Designing a minibinder against cytochrome b-c1 complex subunit 7

The binder covers a largely hydrophobic surface formed by the target's N-terminal helices and the stretch that follows them. The target is cytochrome b-c1 complex subunit 7 from Myida, a component of respiratory complex III, and the binder is a helical protein of 91 residues.

Target sequence: MGILSRVVNSIPGLSGLIWRTAEFPKLGLMIHDLYCPIKSPVVKEAIKRLPERVAVERQLRISRAITLGMAHKHLPQEEWMTPEKNVPYMDEAIKQVEREMNLKAQLNEQIYSFKSSNLAISGSLKHALPPSK

Starting binder sequence: SEEDEKVAKISSLVKKAMRLLKRAENGEIGAGDEAAYDESMSLEAEFSKEVREVIEEAGDDDDDEEEEELAELLFSFFRPVLRRILRRILQ

Modelled complex:
Amino acid sequence: MGILSRVVNSIPGLSGLIWRTAEFPKLGLMIHDLYCPIKSPVVKEAIKRLPERVAVERQLRISRAITLGMAHKHLPQEEWMTPEKNVPYMDEAIKQVEREMNLKAQLNEQIYSFKSSNLAISGSLKHALPPSK
Amino acid sequence: SEEDEKVAKISSLVKKAMRLLKRAENGEIGAGDEAAYDESMSLEAEFSKEVREVIEEAGDDDDDEEEEELAELLFSFFRPVLRRILRRILQ
Repeated sequence: MGILSRVVNSIPGLSGLIWRTAEFPKLGLMIHDLYCPIKSPVVKEAIKRLPERVAVERQLRISRAITLGMAHKHLPQEEWMTPEKNVPYMDEAIKQVEREMNLKAQLNEQIYSFKSSNLAISGSLKHALPPSK
Repeated sequence: SEEDEKVAKISSLVKKAMRLLKRAENGEIGAGDEAAYDESMSLEAEFSKEVREVIEEAGDDDDDEEEEELAELLFSFFRPVLRRILRRILQ
């Protein structure tokens, strides 16, 4: 459990406050709609593993949000995303992709000690996960 | 522990921002309130620094995408709060 997760969980009412002050719920977006497949290979692969209905619904929510954002408008308040409507739909796919990438990294480490090149870019934000993120 | 200290520090900054937001909602921050402006800018800078350090530390071997999303959520709280406060000070 990370540091920011502990912060959010330790402050009564913060989750509710974030939901009422943030912009994304007013555009009809779920938290997992905020994941960026361009910046994260894990997310890019995870999206491919979503059930087709979930992936299509995700794209429809994002398309509507872009239209609203370009118009500088929000949905009517009764249509805003809420914690109750929010579904963590990408959790399982992300975990599966991360496990597979870890297994591939372990196998490549065995082969790679033979060849001496290491594409698991470490330390750098730009290269934190270049092959996988 | 260092992790506990970081959690406490960031939690303190978030609570200060929540207090500022409540003051603004109650009409207690008005035009020309230089103290509220300075406090808001200092909070944002301090919060950004602390969160950036957490993300940099976590990026090596944790689920850094989850922590990065939480950072975006927390910033999505701070930005509207600061915007609301600045509007009241500048009007």

All structures and effects described here come from a structural model and, though plausible, have not been verified by measurement. Each trial alters the binder and is compared with the working design, the best one up to that point.

1. Val14, in the binder's first helix, rests against the target's Ile11 and Leu14. What does V14Y do? The predicted effect is strongly negative, and the starting binder remains the working design. The model cannot place the variant on the target with confidence, so its contacts are unknown. A tyrosine ring is probably too bulky for the space that valine fills.

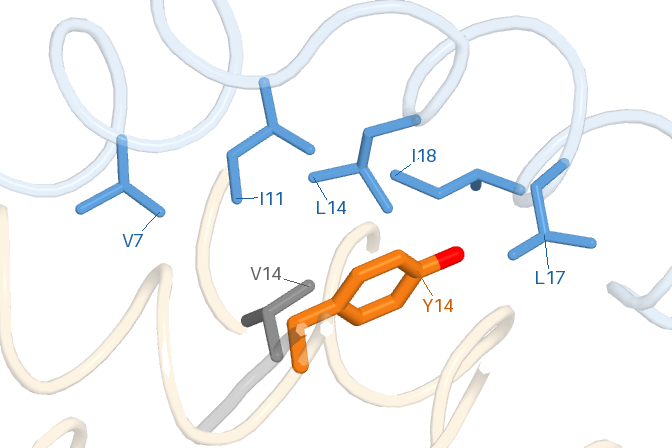
V14Y, with the variant laid onto the earlier design's pose, shows the old side chain in gray, the new one in orange and target Val7, Ile11, Leu14, Leu17 and Ile18 in blue. Dashes in these pictures mark polar contacts in a single prediction; the text counts only contacts that most of the models share.

2. One turn along the same helix, Met18 touches the target's Ile11 and Leu17. How does M18Y fare? It brings a large predicted gain and enters the working design. Tyr18 keeps only the Leu17 contact, while in the binder's third helix Glu65 reaches target Lys95 and Glu69 meets and hydrogen-bonds to target His32. A broad, rigid ring may cover Leu17 better and settle the whole binder, though the local contacts alone do not explain the gain.

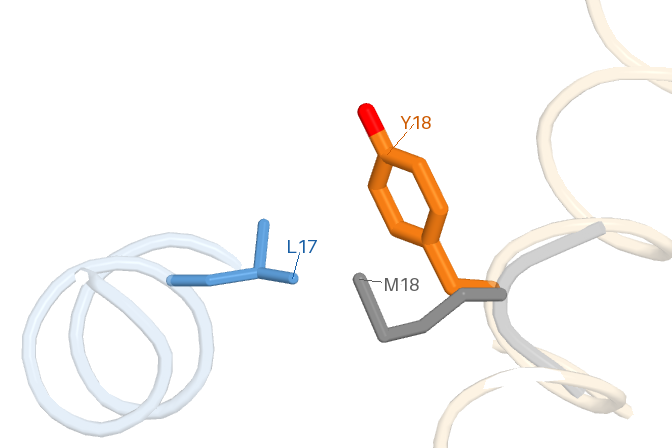
M18Y is shown beside target Leu17, with the old binder laid onto the new pose.

3. Glu67, in the binder's third helix, lies against the target's Gly2 and Leu4 and hydrogen-bonds to the backbone of Ile3, Leu4 and Ser5. What follows from E67M? The substitution is expected to hurt badly and is dropped. Met67 retains just the Leu4 contact. Backbone NH groups at the start of a helix lack partners within it, so glutamate probably caps the target's first helix in a way methionine cannot.

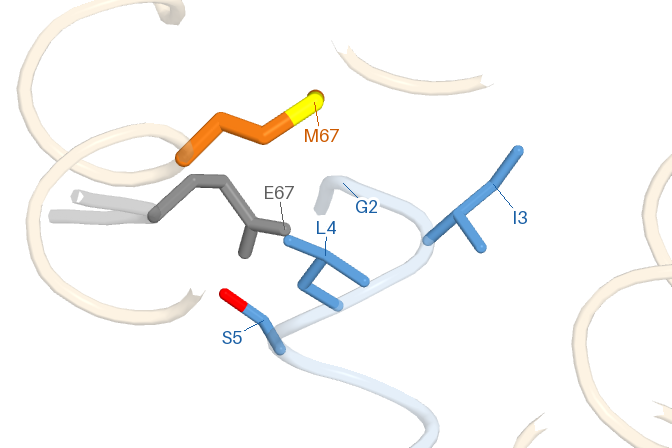
E67M is shown with target Gly2, Ile3, Leu4 and Ser5.

4. What happens with V14A, at the binder valine that contacts target Ile11 and Leu14? The result is a large predicted loss, and valine stays. No reliable binding arrangement emerges. Alanine likely leaves a hydrophobic gap, and together with the tyrosine result this suggests a site that is particular about size.

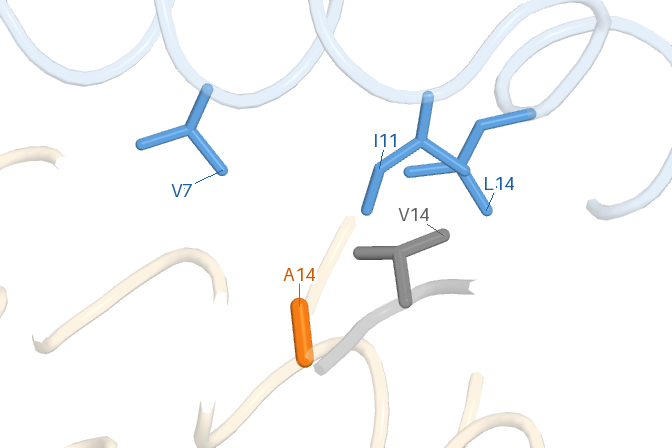
V14A is shown with target Val7, Ile11 and Leu14.

5. The binder's Glu69 touches target Ile31 and His32, hydrogen-bonds to the histidine and sits near the like charge of Asp91. How does E69Y compare? It is predicted to diminish binding sharply and is not kept. Tyr69 touches only Ile31, and a hydrogen bond from binder Asp60 to target Asn102 also disappears. The charge repulsion is gone, but the stiff ring apparently finds nothing to replace the His32 interactions.

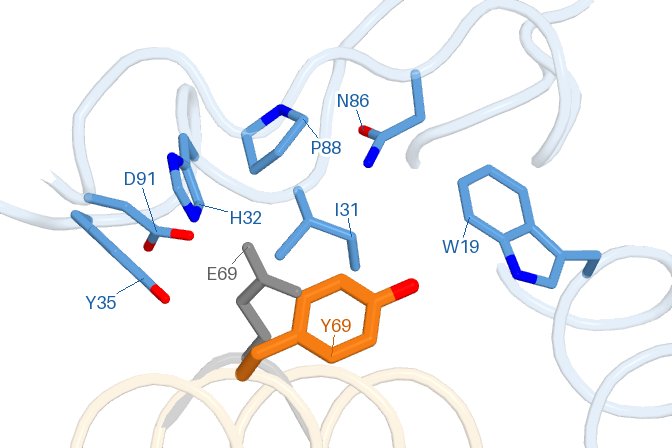
E69Y is shown among target residues including Ile31, His32, Tyr35 and Asp91.

6. Next door, the binder's Glu68 lies close to another negative charge, the target's Glu98. What is the effect of E68A? Predicted binding is essentially unchanged, so Glu68 remains. Alanine merely grazes target Tyr35. The repulsion was probably weak, as it often is between charges that water can reach.

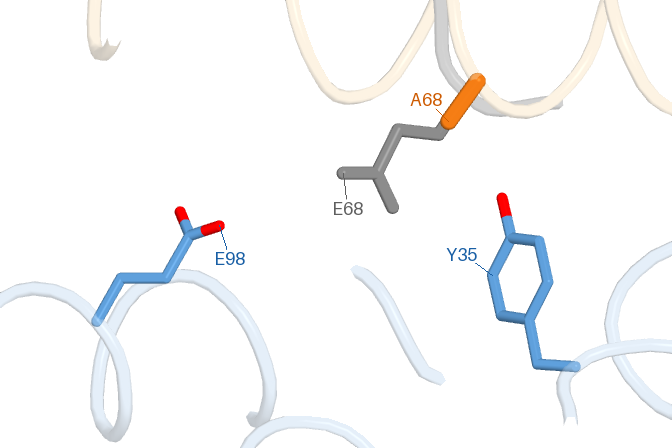
E68A is shown with target Tyr35 and Glu98.

7. Binder Ser11 hydrogen-bonds to target Ser10, and binder Glu66 to target Ser5. What do S11T and E66Q do together? The predicted effect is neutral, and neither is adopted. Thr11 preserves its hydrogen bond and adds contact with target Ile11, while Gln66 only brushes Ser5. Both substitutions may be unimportant, or their effects may cancel.

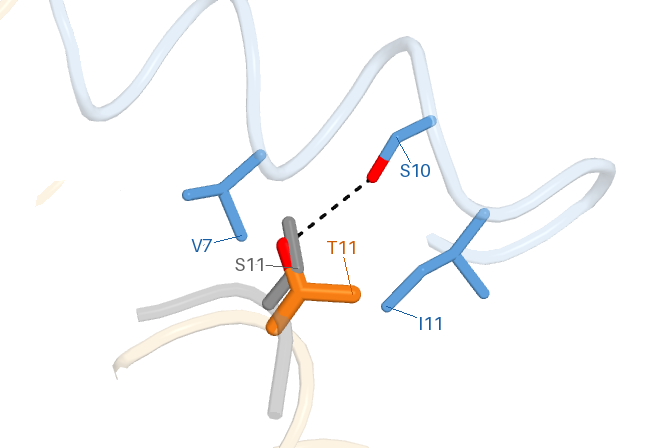
S11T is shown with target Val7, Ser10 and Ile11.

8. Binder Lys15 leans on target Ile11, and binder Glu67 bonds to the backbone of target Ile3, Leu4 and Ser5. How does the pair K15R and E67F fare? It is expected to hurt severely and is discarded. The model finds no convincing placement for this binder. Phenylalanine cannot accept the backbone hydrogen bonds, making it the likelier cause in light of trial 3, but this trial does not separate the two.

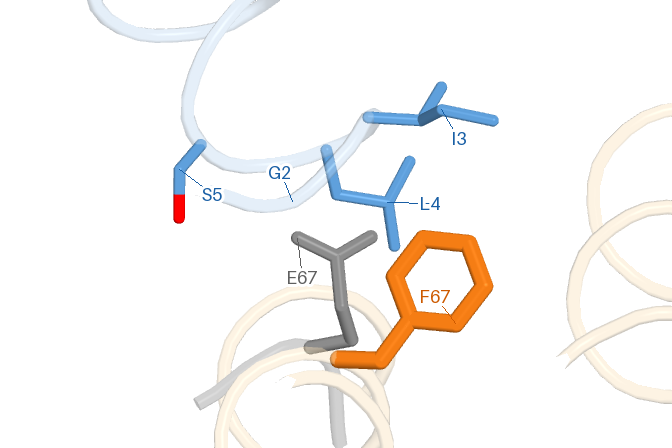
E67F is shown with target Gly2, Ile3, Leu4 and Ser5.

9. Lys6, early in the binder's first helix, touches target Ile3. What comes of K6R? The model predicts no real change, and lysine stays. Arg6 makes the same contact, presumably because both residues offer a flexible carbon stem with a positive tip that can point into water.

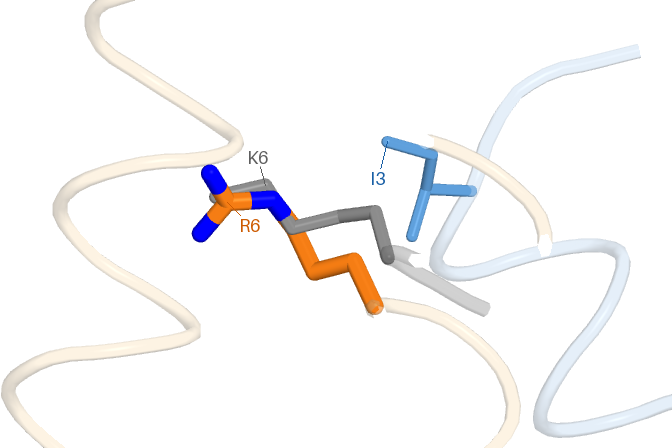
K6R is shown beside target Ile3.

10. Binder Leu70 sits against target Leu4 and Ser5, beside the backbone that binder Glu67 caps. What if E67M is combined with L70E? A heavy loss is predicted, and both are rejected. The variant has no dependable position on the target. A glutamate one turn away evidently fails to stand in for Glu67, and may put charge against a hydrophobic residue. Since E67M is already costly alone, the share due to L70E is uncertain.

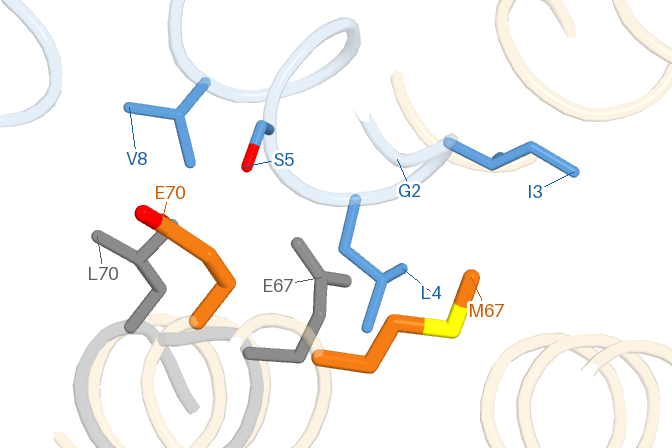
E67M and L70E are shown with target Gly2, Ile3, Leu4, Ser5 and Val8.

11. How does K15D, at the binder lysine that touches target Ile11, affect the design? The predicted effect is negative, so Lys15 is retained. Asp15 makes no consistent contact with the target. It is probably too short and polar to mimic lysine's carbon stem, and aspartate is also less favorable within a helix.

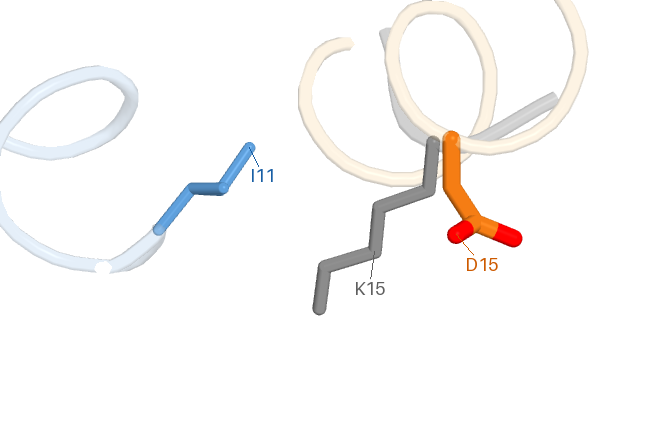
K15D is shown beside target Ile11.

12. Binder Glu66 hydrogen-bonds to target Ser5, while binder Glu69 engages Ile31 and His32 near Asp91. What is the outcome of E66Q with E69M? The pair is predicted to boost binding, and both join Tyr18 in the working design. Met69 nestles against target Ile31, Leu34 and Tyr35, and Gln66 lightly touches Tyr35. Binder Ser11 trades its Ser10 hydrogen bond for contact with target Ile11, binder Glu65 moves from Lys95 to Val42 and Val43, and binder Asp60 loses its bond to Asn102. Flexible methionine plausibly fits a hydrophobic patch that rigid tyrosine could not, although neither substitution is tested alone.

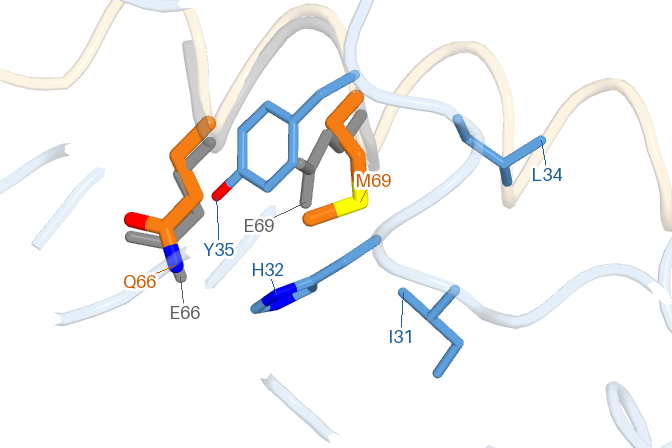
E69M and E66Q are shown with target Ile31, His32, Leu34 and Tyr35, with the old binder laid onto the new pose.

13. Leu73, in the binder's third helix, contacts the target's Ile18, Phe24 and Leu34. What does L73I do? It produces a predicted loss, and leucine stays. Ile73 keeps those partners and adds Ile31, while binder Glu67 gains a hydrogen bond to target Ser5 and binder Met69 reaches His32. These contacts do not explain the result. Isoleucine branches closer to the backbone, which may strain the helix or the fit.

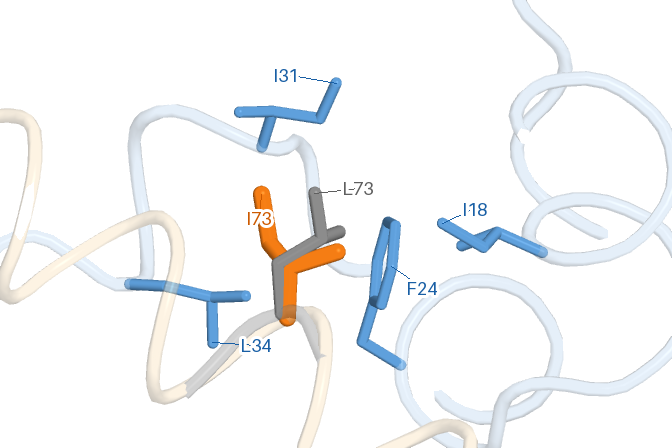
L73I is shown with target Ile18, Phe24, Ile31 and Leu34.

14. With Gln66 and Met69 in place, binder Val14 still touches target Ile11 and Leu14. How does V14A fare in this setting? Once more the predicted effect is strongly negative, and it is set aside. Ala14 scarcely reaches Ile11 and loses Leu14. Binder Phe77 also parts from target Thr21, though binder Leu74 picks up Leu4. This supports the idea that alanine underfills the site.

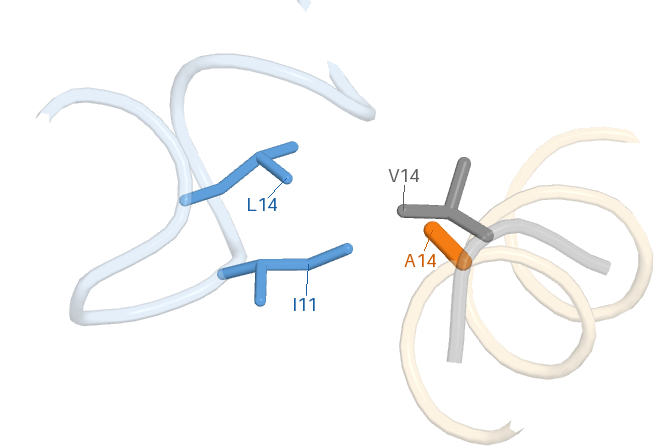
V14A is shown with target Ile11 and Leu14.

15. Binder Glu65 lies against target Val42, Val43 and Ile94, near the like-charged Glu98, and binder Pro80 skims Thr21 and Glu23. What do E65F and P80Q bring? Predicted binding stays about level, and neither is carried forward. Phe65 adds target Tyr35 and Ser40, Gln80 just brushes Thr21, and binder Asp63 hydrogen-bonds to Ser40 and the Val42 backbone. However, binder Ser76 loses its hydrogen bonds to Glu23, and binder Val54 leaves Leu4. The gains and losses may offset each other.

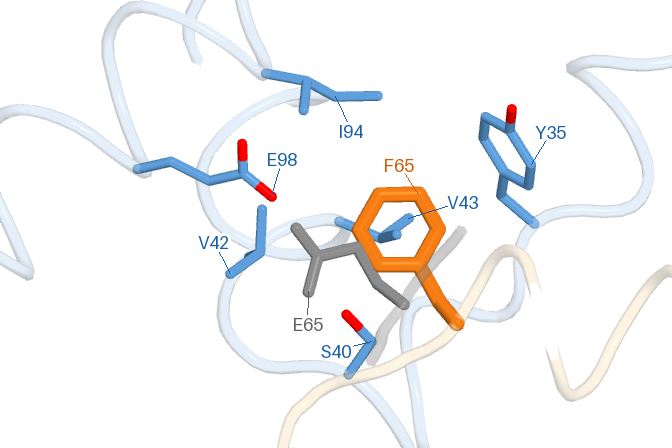
E65F is shown with target Tyr35, Ser40, Val42, Val43, Ile94 and Glu98.

16. What is the result of K6W, at the binder lysine beside target Ile3? It is expected to hurt considerably and is not kept. Trp6 still touches Ile3, but binder Val51 loses target Leu4 and binder Arg83 loses its salt bridge with Glu23. New links from binder Glu65 to Ser40 and binder Val81 to Thr21 apparently do not compensate. The bulky ring may shift the binder in a way that slender lysine and arginine do not.

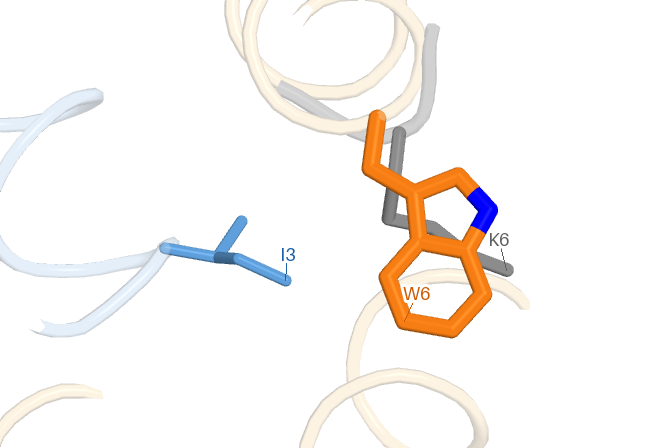
K6W is shown beside target Ile3.

17. Binder Lys15 contacts target Ile11, and binder Ser76 hydrogen-bonds to the backbone of target Glu23 and Phe24. How do K15F and S76V perform together? They give a large predicted loss, and both are dropped. Phe15 has no lasting target contact, and Val76 touches Ala22 and Phe24 without the hydrogen bonds. Among other shifts, binder Leu73 exchanges Ile18 and Leu34 for Ile31. Losing the serine hydroxyl may unseat this part of the third helix, but either substitution could be responsible.

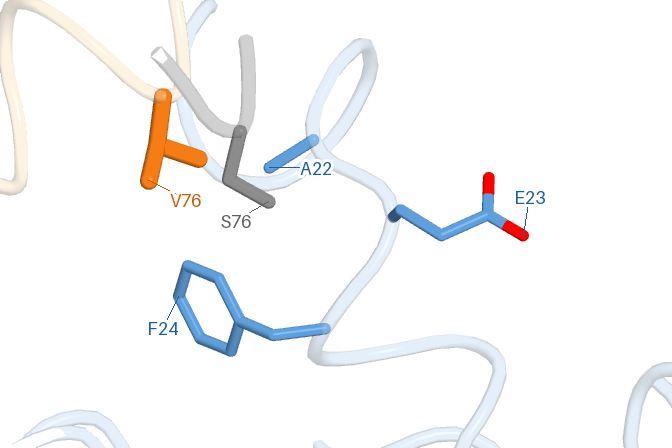
S76V is shown with target Ala22, Glu23 and Phe24.

18. What does K15R do by itself, at the same binder lysine next to target Ile11? Its predicted effect is negligible, and the working design keeps lysine. Arg15 makes glancing contact with target Ser10 and Ile11. A long, positive side chain seems sufficient here, which points further toward E67F as the problem in trial 8, although the working design has since changed.

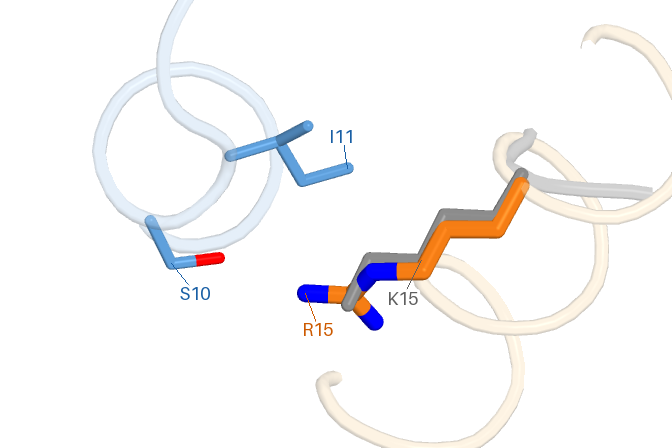
K15R is shown with target Ser10 and Ile11.

19. Ile55, in the binder's second helix, only just reaches target Leu4. What follows from I55Q? Neither gain nor loss is predicted, and isoleucine stays. Gln55 has no regular target partner, while binder Leu74 meets Leu4 and binder Glu68 forms a salt bridge with target Lys39. Position 55 appears peripheral to the interface.

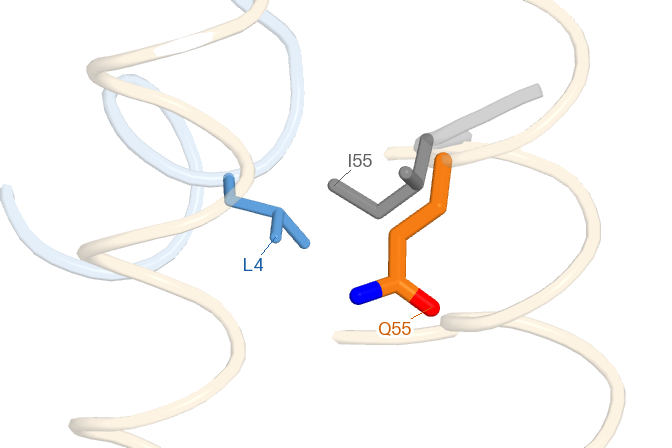
I55Q is shown beside target Leu4.

The best design overall is the one from trial 12, carrying M18Y, E66Q and E69M. Its modelled interface is confident, and it represents a large predicted gain over the starting binder.

Final binder sequence: SEEDEKVAKISSLVKKAYRLLKRAENGEIGAGDEAAYDESMSLEAEFSKEVREVIEEAGDDDDDEQEEMLAELLFSFFRPVLRRILRRILQ

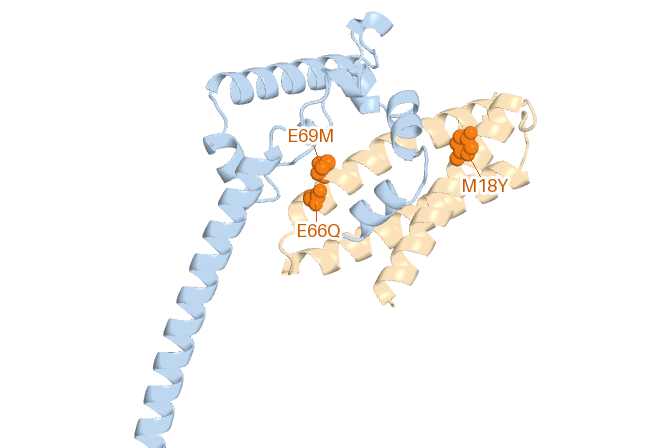
The final complex is shown with the target in pale blue, the binder in pale orange and the side chains that differ from the start as orange spheres.

Against this target, the predictions favor well-fitted hydrophobic side chains alongside polar groups that reach exposed backbone. On the binder's first helix, they favor valine at 14 against target Ile11 and Leu14, tyrosine at 18 over Leu17, and lysine or arginine at 6 and 15. On the third helix, they favor glutamate at 67 to cap the target's first helix, leucine at 73 against Ile18, Phe24 and Leu34, and methionine at 69, accompanied by Gln66, against Ile31, Leu34 and Tyr35.

The binder's Leu70 and Ser76 also look worth preserving, though they are changed only in pairs. Its Val7, Val51, Val54 and Phe77 add hydrophobic contacts, and its Glu3, Asp4 and Arg83 form salt bridges with target Arg6 and Glu23, but none of these is tested. Binder positions 55 and 68 seem tolerant.

The predictions argue against a much larger or smaller residue at 14, a hydrophobic one at 67, tryptophan at 6, aspartate at 15, tyrosine at 69 and isoleucine at 73. Added bulk or extra contacts do not reliably improve predicted binding, because each side chain must suit the shape and chemistry of its own patch of the target.